# A helical minibinder against a bacterial DUF4365 protein

## The starting interface

The target is a bacterial DUF4365 domain-containing protein, possibly just one domain of it, and the binder has 68 residues.

Target sequence: MNNLNVLNVEKRRKAGHYEILGETYAKLEFFENGWNPYSRFLDIDKVDLIVRRRDSKKSVYKEIQVKYGKLYECTSKWEKALFDVTSWRFFKESEFDEFVDDPNFFIAYVLSDEKSYKGDIFIFPARAFSNLLHSAIRSKDKVKVYISRLCGSNDWVLRKVHNFSTIDNNTTINVSQFHRNFKLLLG

Starting binder: MSILEKIAKFISRYGGSNNQELLILLERIFKSIIKKESKGRTPEEVIKLQEKYNGPFFKILRILLKRS

Co-folded model of the target and the binder:
């Protein structure tokens, strides 16, 4: 019984799967937080969504790239001492450098586990996210971005190094200010 | 009721899939409908077309997310 279910899961498309989930969750979150979302049917390069401020007499639009990160429960002893959940993925360090001066470009970083979405979305101004990529752990020609939640806390951090026992400015950057902070879209 | 709402209710009633699989299916159906109806339209017309379906679509999403 479990072997048949495992085979079905392994045959499922996984890359497009997560991209669609991220966009769907982000669209709902923007809608619930006062922005009308529009999907990239509009043939806009590197922009997954355009969001327009609802109930505003001025036309206020923001450009959104959506990133999805899968949440895992921490399993190693050192990680479990510090974090309850984590996500990691690779980025090119310079991926967003061209947008750092665009105050209307944002990254919506959506985290969910395999079973459900629990509201973990981060709104990053392009400059803020680009700065995070430049501080992330290097791995060959890419950076490995770990976003982890502290045990017993609502705090989220990006890891600057591997294998540490103390949370401080040498080991992490606190990113909690971006968690569910849709007010950042307004400047 | 839009076709998206009818499909979501059917799948929810008989669903053997988790909510994430239903969300993916609904998103793909939504995009397929918009892509088909947007042929020959200006970008502004495509935005207005999406607004037509956004209300029903997000109503369905709220229902599915509350189930999880």
């Amino acid at each position: 019984m479990n072997n048949l279910n495992v085979l079905n899961v392994e045959k499922r498309r996984k890359a497009g799967h997560y991209e669609i989930l991220g966009e769907t969750y982000a669209k709902l979150e923007f809608f619930e937080n006062g922005w009308n979302p529009y999907s990239r049917f509009l043939d806009i390069d590197k922009v997954d969504l355009i969001v327009r401020r609802r109930d505003s007499k001025k036309s206020v639009y923001k450009e959104i790239q959506v990133k999805y990160g899968k949440l895992y429960e921490c399993t190693s002893k050192w990680e479990k001492a510090l974090f309850d959940v984590t996500s990691w993925r690779f980025f090119k360090e310079s991926e967003f450098d061209e947008f750092v001066d665009d105050p209307n470009f944002f990254i919506a970083y959506v985290l969910s586990d395999e079973k459900s979405y629990k509201g973990d979305i981060f709104i990053f101004p392009a400059r803020a996210f680009s700065n995070l990529l430049h501080s992330a752990i290097r791995s060959k020609d890419k950076v490995k971005v770990y976003i982890s939640r502290l045990c017993g806390s609502n705090d989220w951090v990006l890891r600057k190094v591997h294998n540490f026992s103390t949370i401080d400015n040498n080991t992490t950057i606190n990113v909690s200010q971006f968690h569910r902070n849709f007010k950042l879209l307004l400047g | 009721m839009s076709i998206l709402e009818k499909i979501a209710k059917f799948i929810s009633r008989y669903g053997g899939s988790n909510n994430q699989e239903l969300l993916i299916l609904l998103e793909r159906i939504f995009k397929s409908i918009i892509k088909k109806e947007s042929k020959g339209r200006t970008p502004e017309e495509v935005i207005k077309l999406q607004e037509k379906y956004n209300g029903p679509f997000f109503k369905i999403l709220r229902i599915l997310l509350k189930r999880s």

The binder meets the target with its second and third helices. On helix 2, Q20, L23 and I24 lie along a helical surface that includes the target's I20, L21 and Y25, while the binder's E27 and K31 form salt bridges with the target's K27 and E23. On helix 3, I47, Q50, E51 and N54 follow the target strand containing P37, Y38 and S39. Further along, the binder's F58, L61 and L65 gather around the target's L28. Target F41 sits in a loop, touched by both helices.

All structures and outcomes here come from computational prediction, and none has been measured. Each mutant is compared with the reference, the best design up to that point, which is initially the starting binder. Swaps always name binder residues.

## Helix 3 and the F41 loop

Q50L is predicted to weaken binding. The glutamine lies against the target's Y38 and F41 and hydrogen-bonds to the backbone of target S39. The mutant cannot be placed reliably, so its contacts are unknown, but leucine has no polar group for that bond, which may explain the loss.

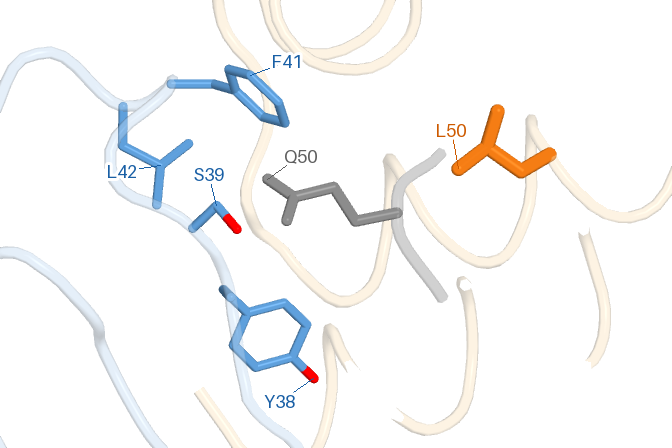
Q50L laid onto the earlier design's pose near target Y38, S39 and F41, with the old side chain gray, the new one orange and target residues blue. Here and below, any dashes link polar atoms that lie close in one sampled model; the text follows the consensus of the predictions, so the two can differ.

N18S+L65I leaves predicted affinity about the same. Binder position 18 is in a loop and makes no lasting target contact with either residue. The binder's L65 rests on the target's Y25 and L28, whereas isoleucine only grazes that leucine. The exact fit at this end of helix 3 seems to have some latitude.

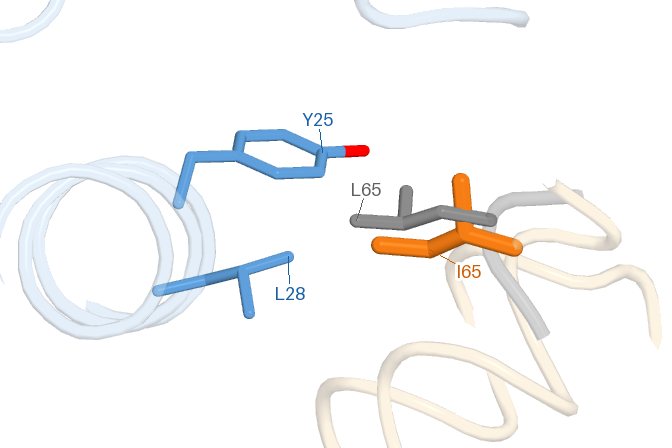
L65I beside target Y25 and L28.

R62M is predicted to be tolerated. Arginine forms a salt bridge with the target's E32, and methionine stays against that residue without the charge. The ion pair apparently adds little, as is common when water competes for both partners.

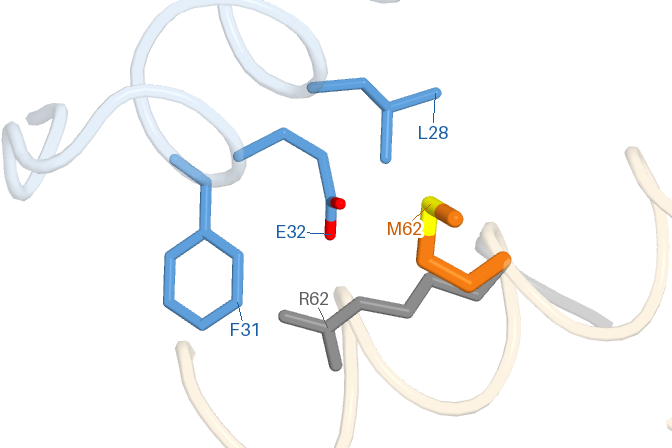
R62M with target L28, F31 and E32.

I34D is disfavored by the calculation. The isoleucine, on helix 2, leans on the ring of target F41, and with aspartate the model finds no dependable pose. A short, charged side chain is probably a poor partner for an aromatic face, since it is costly to strip of water.

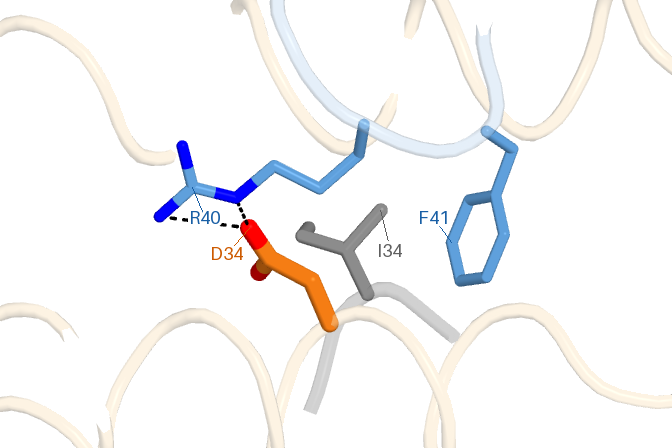
I34D next to target R40 and F41.

For E51A+F57L, the calculation shows no real change. The binder's E51 hydrogen-bonds to target Y38 and forms a salt bridge with target R52, while alanine keeps only nonpolar contact with the tyrosine. The binder's F57 just brushes target K27, and leucine has no consistent partner. The bond from binder Q20 to the backbone of target D113 also disappears. None of these interactions looks essential.

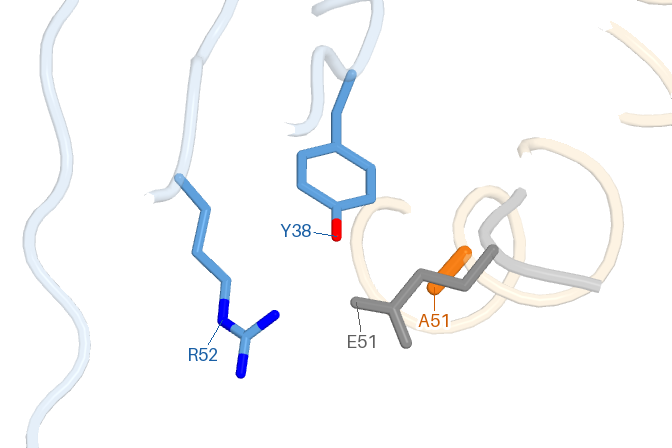
E51A with target Y38 and R52.

## The charged and aromatic middle of the site

K31R makes little difference to predicted affinity. Arginine preserves the lysine's salt bridge to target E23 but gives up its contact with target F41. Elsewhere, the binder's Q20 gains contact with target K115 and loses its bond to the target's D113 backbone. Either positive side chain appears to serve.

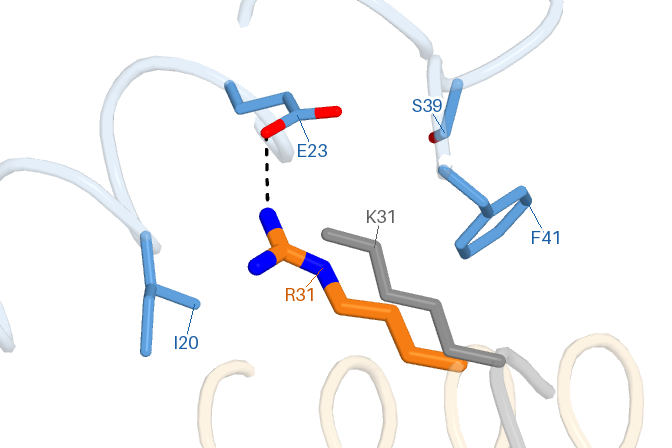
K31R among target I20, E23, S39 and F41.

With Q50R, predicted affinity decreases. No trustworthy pose emerges to replace the one in which glutamine reaches the target's Y38, F41 and S39 backbone. Arginine can donate hydrogen bonds, so polarity alone seems insufficient, and its length or charge may be a poor fit.

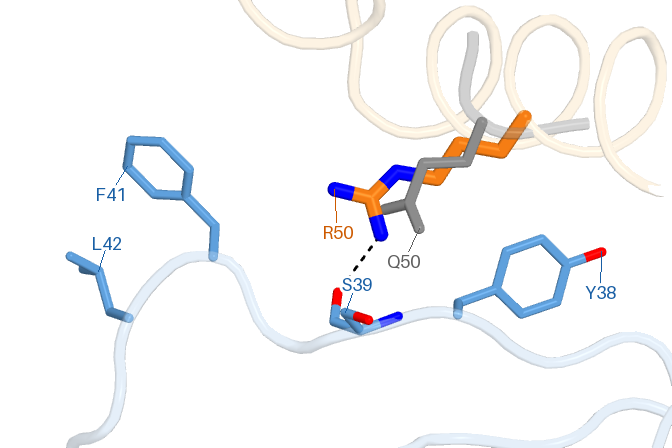
Q50R near target Y38, S39, F41 and L42.

F58T+R62P is predicted to be damaging. In the reference, the binder's F58 nestles among the target's K27, L28, F31 and P37, and its R62 pairs with target E32. The mutant's placement is uncertain. Threonine would leave much of the phenylalanine's space empty, and proline could disrupt helix 3. R62M suggests that the lost salt bridge is not the cause, but neither swap is tested alone.

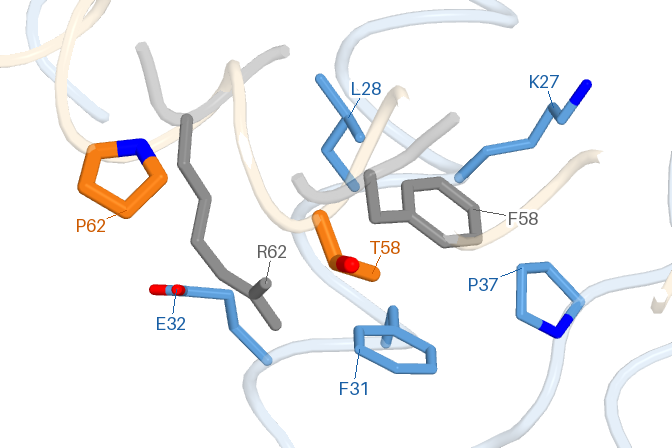
F58T+R62P facing target K27, L28, F31, E32 and P37.

The calculation disfavors Q50M, and again gives no reliable pose. Methionine is flexible and close to glutamine in size, but cannot reproduce its bond to the backbone of target S39. Together with the leucine and arginine results, this suggests a need for an amide-like group at the right reach.

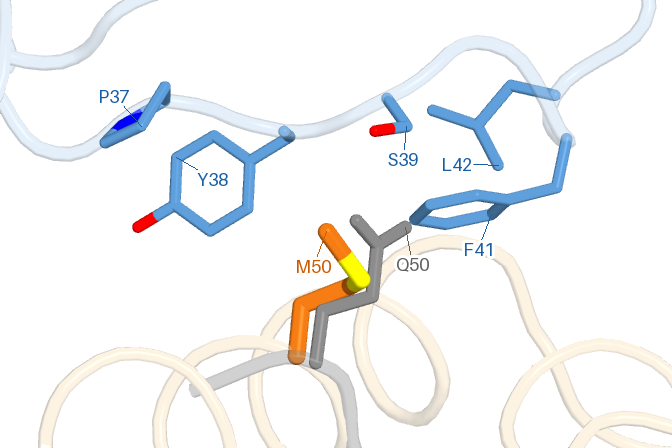
Q50M with target P37, Y38, S39 and F41.

K31L is predicted to be neutral. Leucine loses the salt bridge to target E23 and keeps the contact with target F41, which the binder's K35 now also touches. K31R keeps the opposite half of the lysine's interactions, so neither seems indispensable by itself.

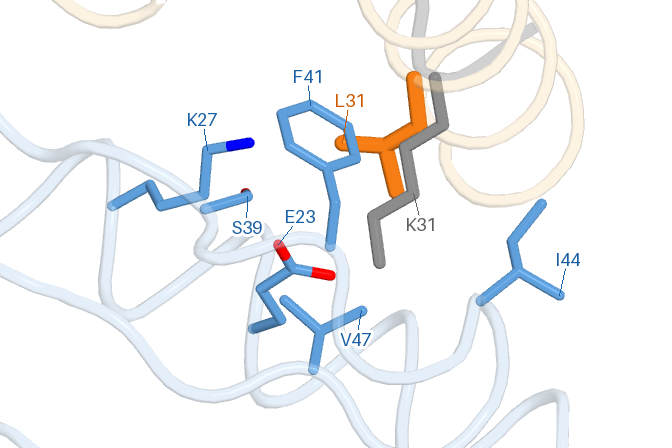
K31L near target E23, K27, S39 and F41.

## Helix 2 against the target helix

L23K lowers predicted affinity. The leucine sits against the target's L21 and Y25, and the lysine mutant cannot be docked with confidence. The likely cost is placing a charged amine on a largely nonpolar patch.

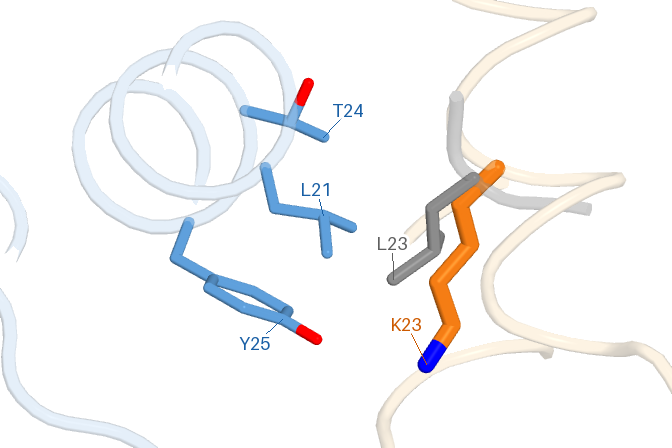
L23K against target L21, T24 and Y25.

Predicted binding is essentially unchanged by R28L. Both side chains touch the target's I20. The arginine presumably makes this contact through its hydrocarbon stem, which leucine can replace.

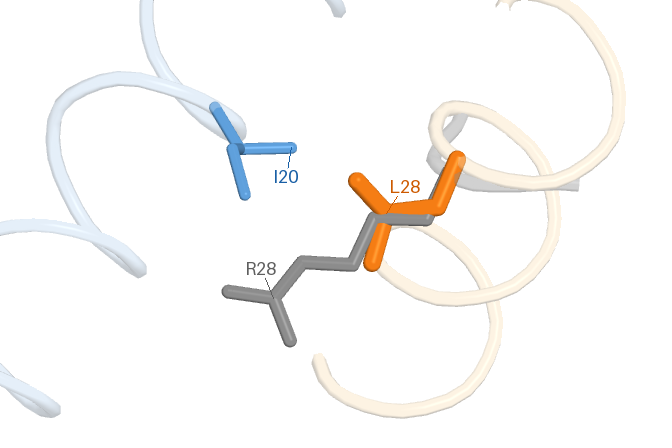
R28L beside target I20.

L23F is tolerated in the calculation. The ring keeps the leucine's contact with target Y25 and exchanges target L21 for T24, while the binder's L65 loses its contact with that tyrosine. The patch appears to accept a larger hydrophobic group, but with no net gain.

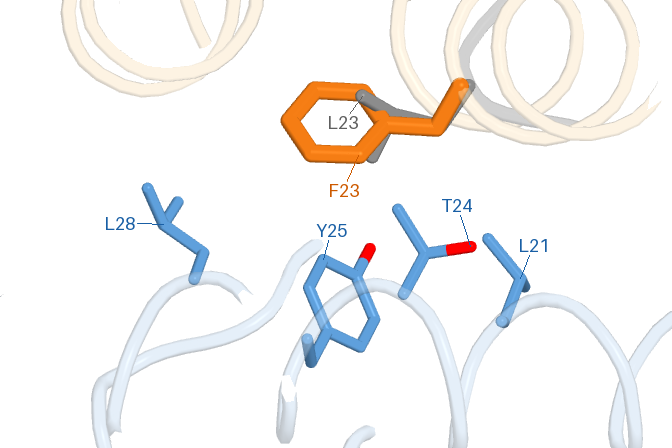
L23F with target L21, T24, Y25 and L28.

L23V increases predicted affinity and becomes the reference. Valine retains the target's L21 and Y25 and adds T24. Elsewhere, binder E27 gains a hydrogen bond to target T24, binder Q20 reaches target K115, and binder N54 meets target F31, although binder K31 leaves target F41. A smaller side chain making broader contact suggests that the helices settle together more closely, which leucine and phenylalanine may be too bulky to allow.

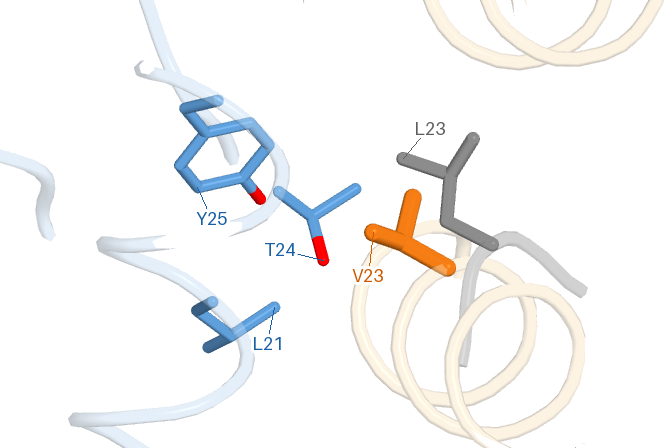
L23V against target L21, T24 and Y25.

## The Y38 strand and the surface around Y25

Q50R, now on the valine background, is predicted to weaken binding. This time there is a pose to inspect. Glutamine lies against target Y38 and bonds to the target's S39 backbone, whereas arginine only skims both. The binder's N54 also loses its hydrogen bond to the backbone of target P37, so arginine may disturb how this part of helix 3 follows the strand.

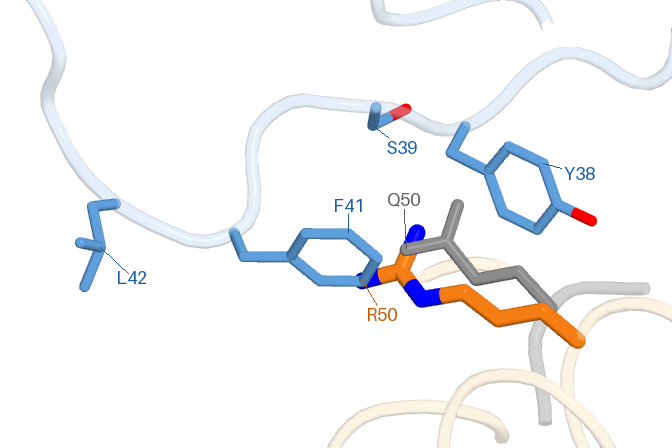
Q50R on the L23V background, near target Y38, S39 and F41.

I47M is favored by the calculation and is carried forward with L23V. Both isoleucine and methionine rest on target Y38, so the contacts do not explain the gain. The more flexible, sulfur-containing chain may simply fit the ring better.

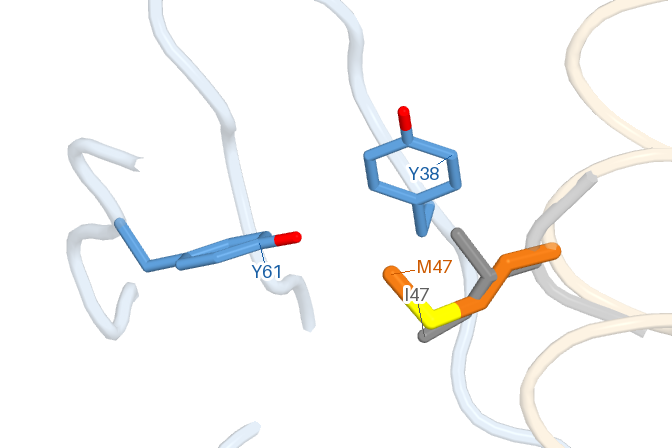
I47M with target Y38 and Y61.

Q20H+N54M is predicted to be advantageous, and both swaps join the reference. The binder's Q20 already touches the target's L21, E114 and K115 and hydrogen-bonds to its S112 and D113 backbone. Histidine keeps these, adds contact with target Y25, S116 and Y117, and forms hydrogen bonds to Y25 and the S116 backbone. Its flat ring with polar nitrogens seems well suited to a site that mixes aromatic and polar groups.

At binder position 54, methionine gives up the asparagine's bond to the target's P37 backbone but spreads across target F31, N36, P37 and Y38. The binder's M47 now also reaches target Y61, while its E51 loses the salt bridge to target R52. Either swap, or both, could account for the gain.

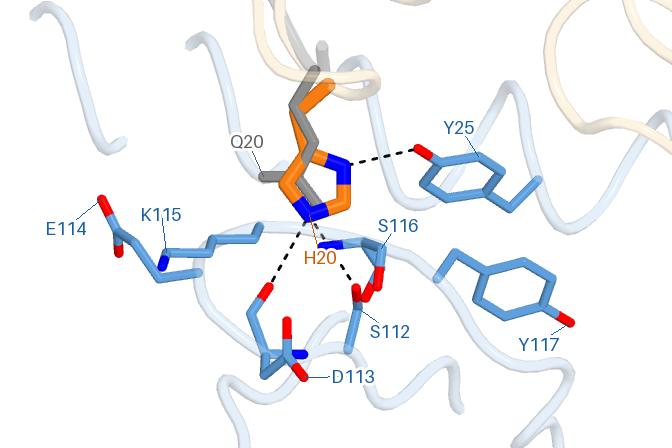
Q20H with target Y25 and the stretch from S112 to Y117.

With N19Q+L65G, predicted affinity decreases sharply. The binder's N19 only grazes target K115 and its L65 rests on target Y25, and neither replacement holds a target contact. Binder E27 also loses its bond to target T24, and binder V46 its contact with target F41. Since the earlier isoleucine mutant is tolerated with little contact at position 65, the lost tyrosine contact is unlikely to be the whole cause. Glycine may loosen the end of helix 3, though an effect of N19Q cannot be excluded.

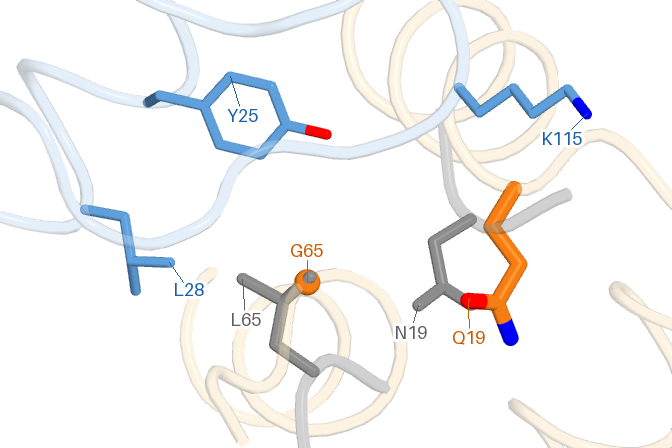
N19Q+L65G with target Y25, L28 and K115.

## What this target wants

The best design is Q20H+L23V+I47M+N54M. Its interface is modelled with confidence, and it is predicted to bind far more strongly than the starting design.

Final binder: MSILEKIAKFISRYGGSNNHELVILLERIFKSIIKKESKGRTPEEVMKLQEKYMGPFFKILRILLKRS

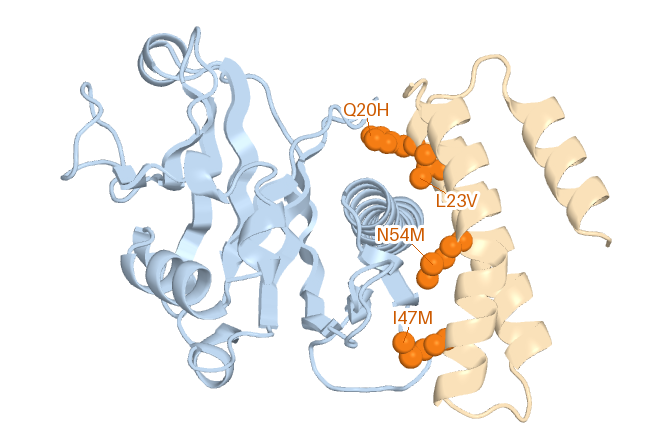
The final complex, with the target pale blue, the binder pale orange and side chains that differ from the start as orange spheres.

On helix 2, the predictions favor a small hydrophobic residue at binder position 23, against the target's L21, T24 and Y25. Valine does best, phenylalanine matches leucine, and lysine is disfavored. Binder position 34 is best kept nonpolar beside target F41, avoiding aspartate. Histidine at binder position 20 links target Y25 to the stretch from S112 to Y117, though it is supported only in combination with N54M.

On helix 3, they favor keeping Q50 and its bond to the target's S39 backbone, since leucine, methionine and arginine all lower predicted affinity. Methionine suits binder position 47 against target Y38 and, with histidine at 20, position 54 over the target's F31 to Y38 surface. The binder's F58 and L65 are worth retaining, and proline and glycine are best avoided in this helix, although that evidence comes from paired swaps.

The charged residues at binder positions 28, 31, 51 and 62 can be replaced with little predicted effect. Overall, the calculations favor close nonpolar fit and well-placed hydrogen bonds over the salt bridges tested.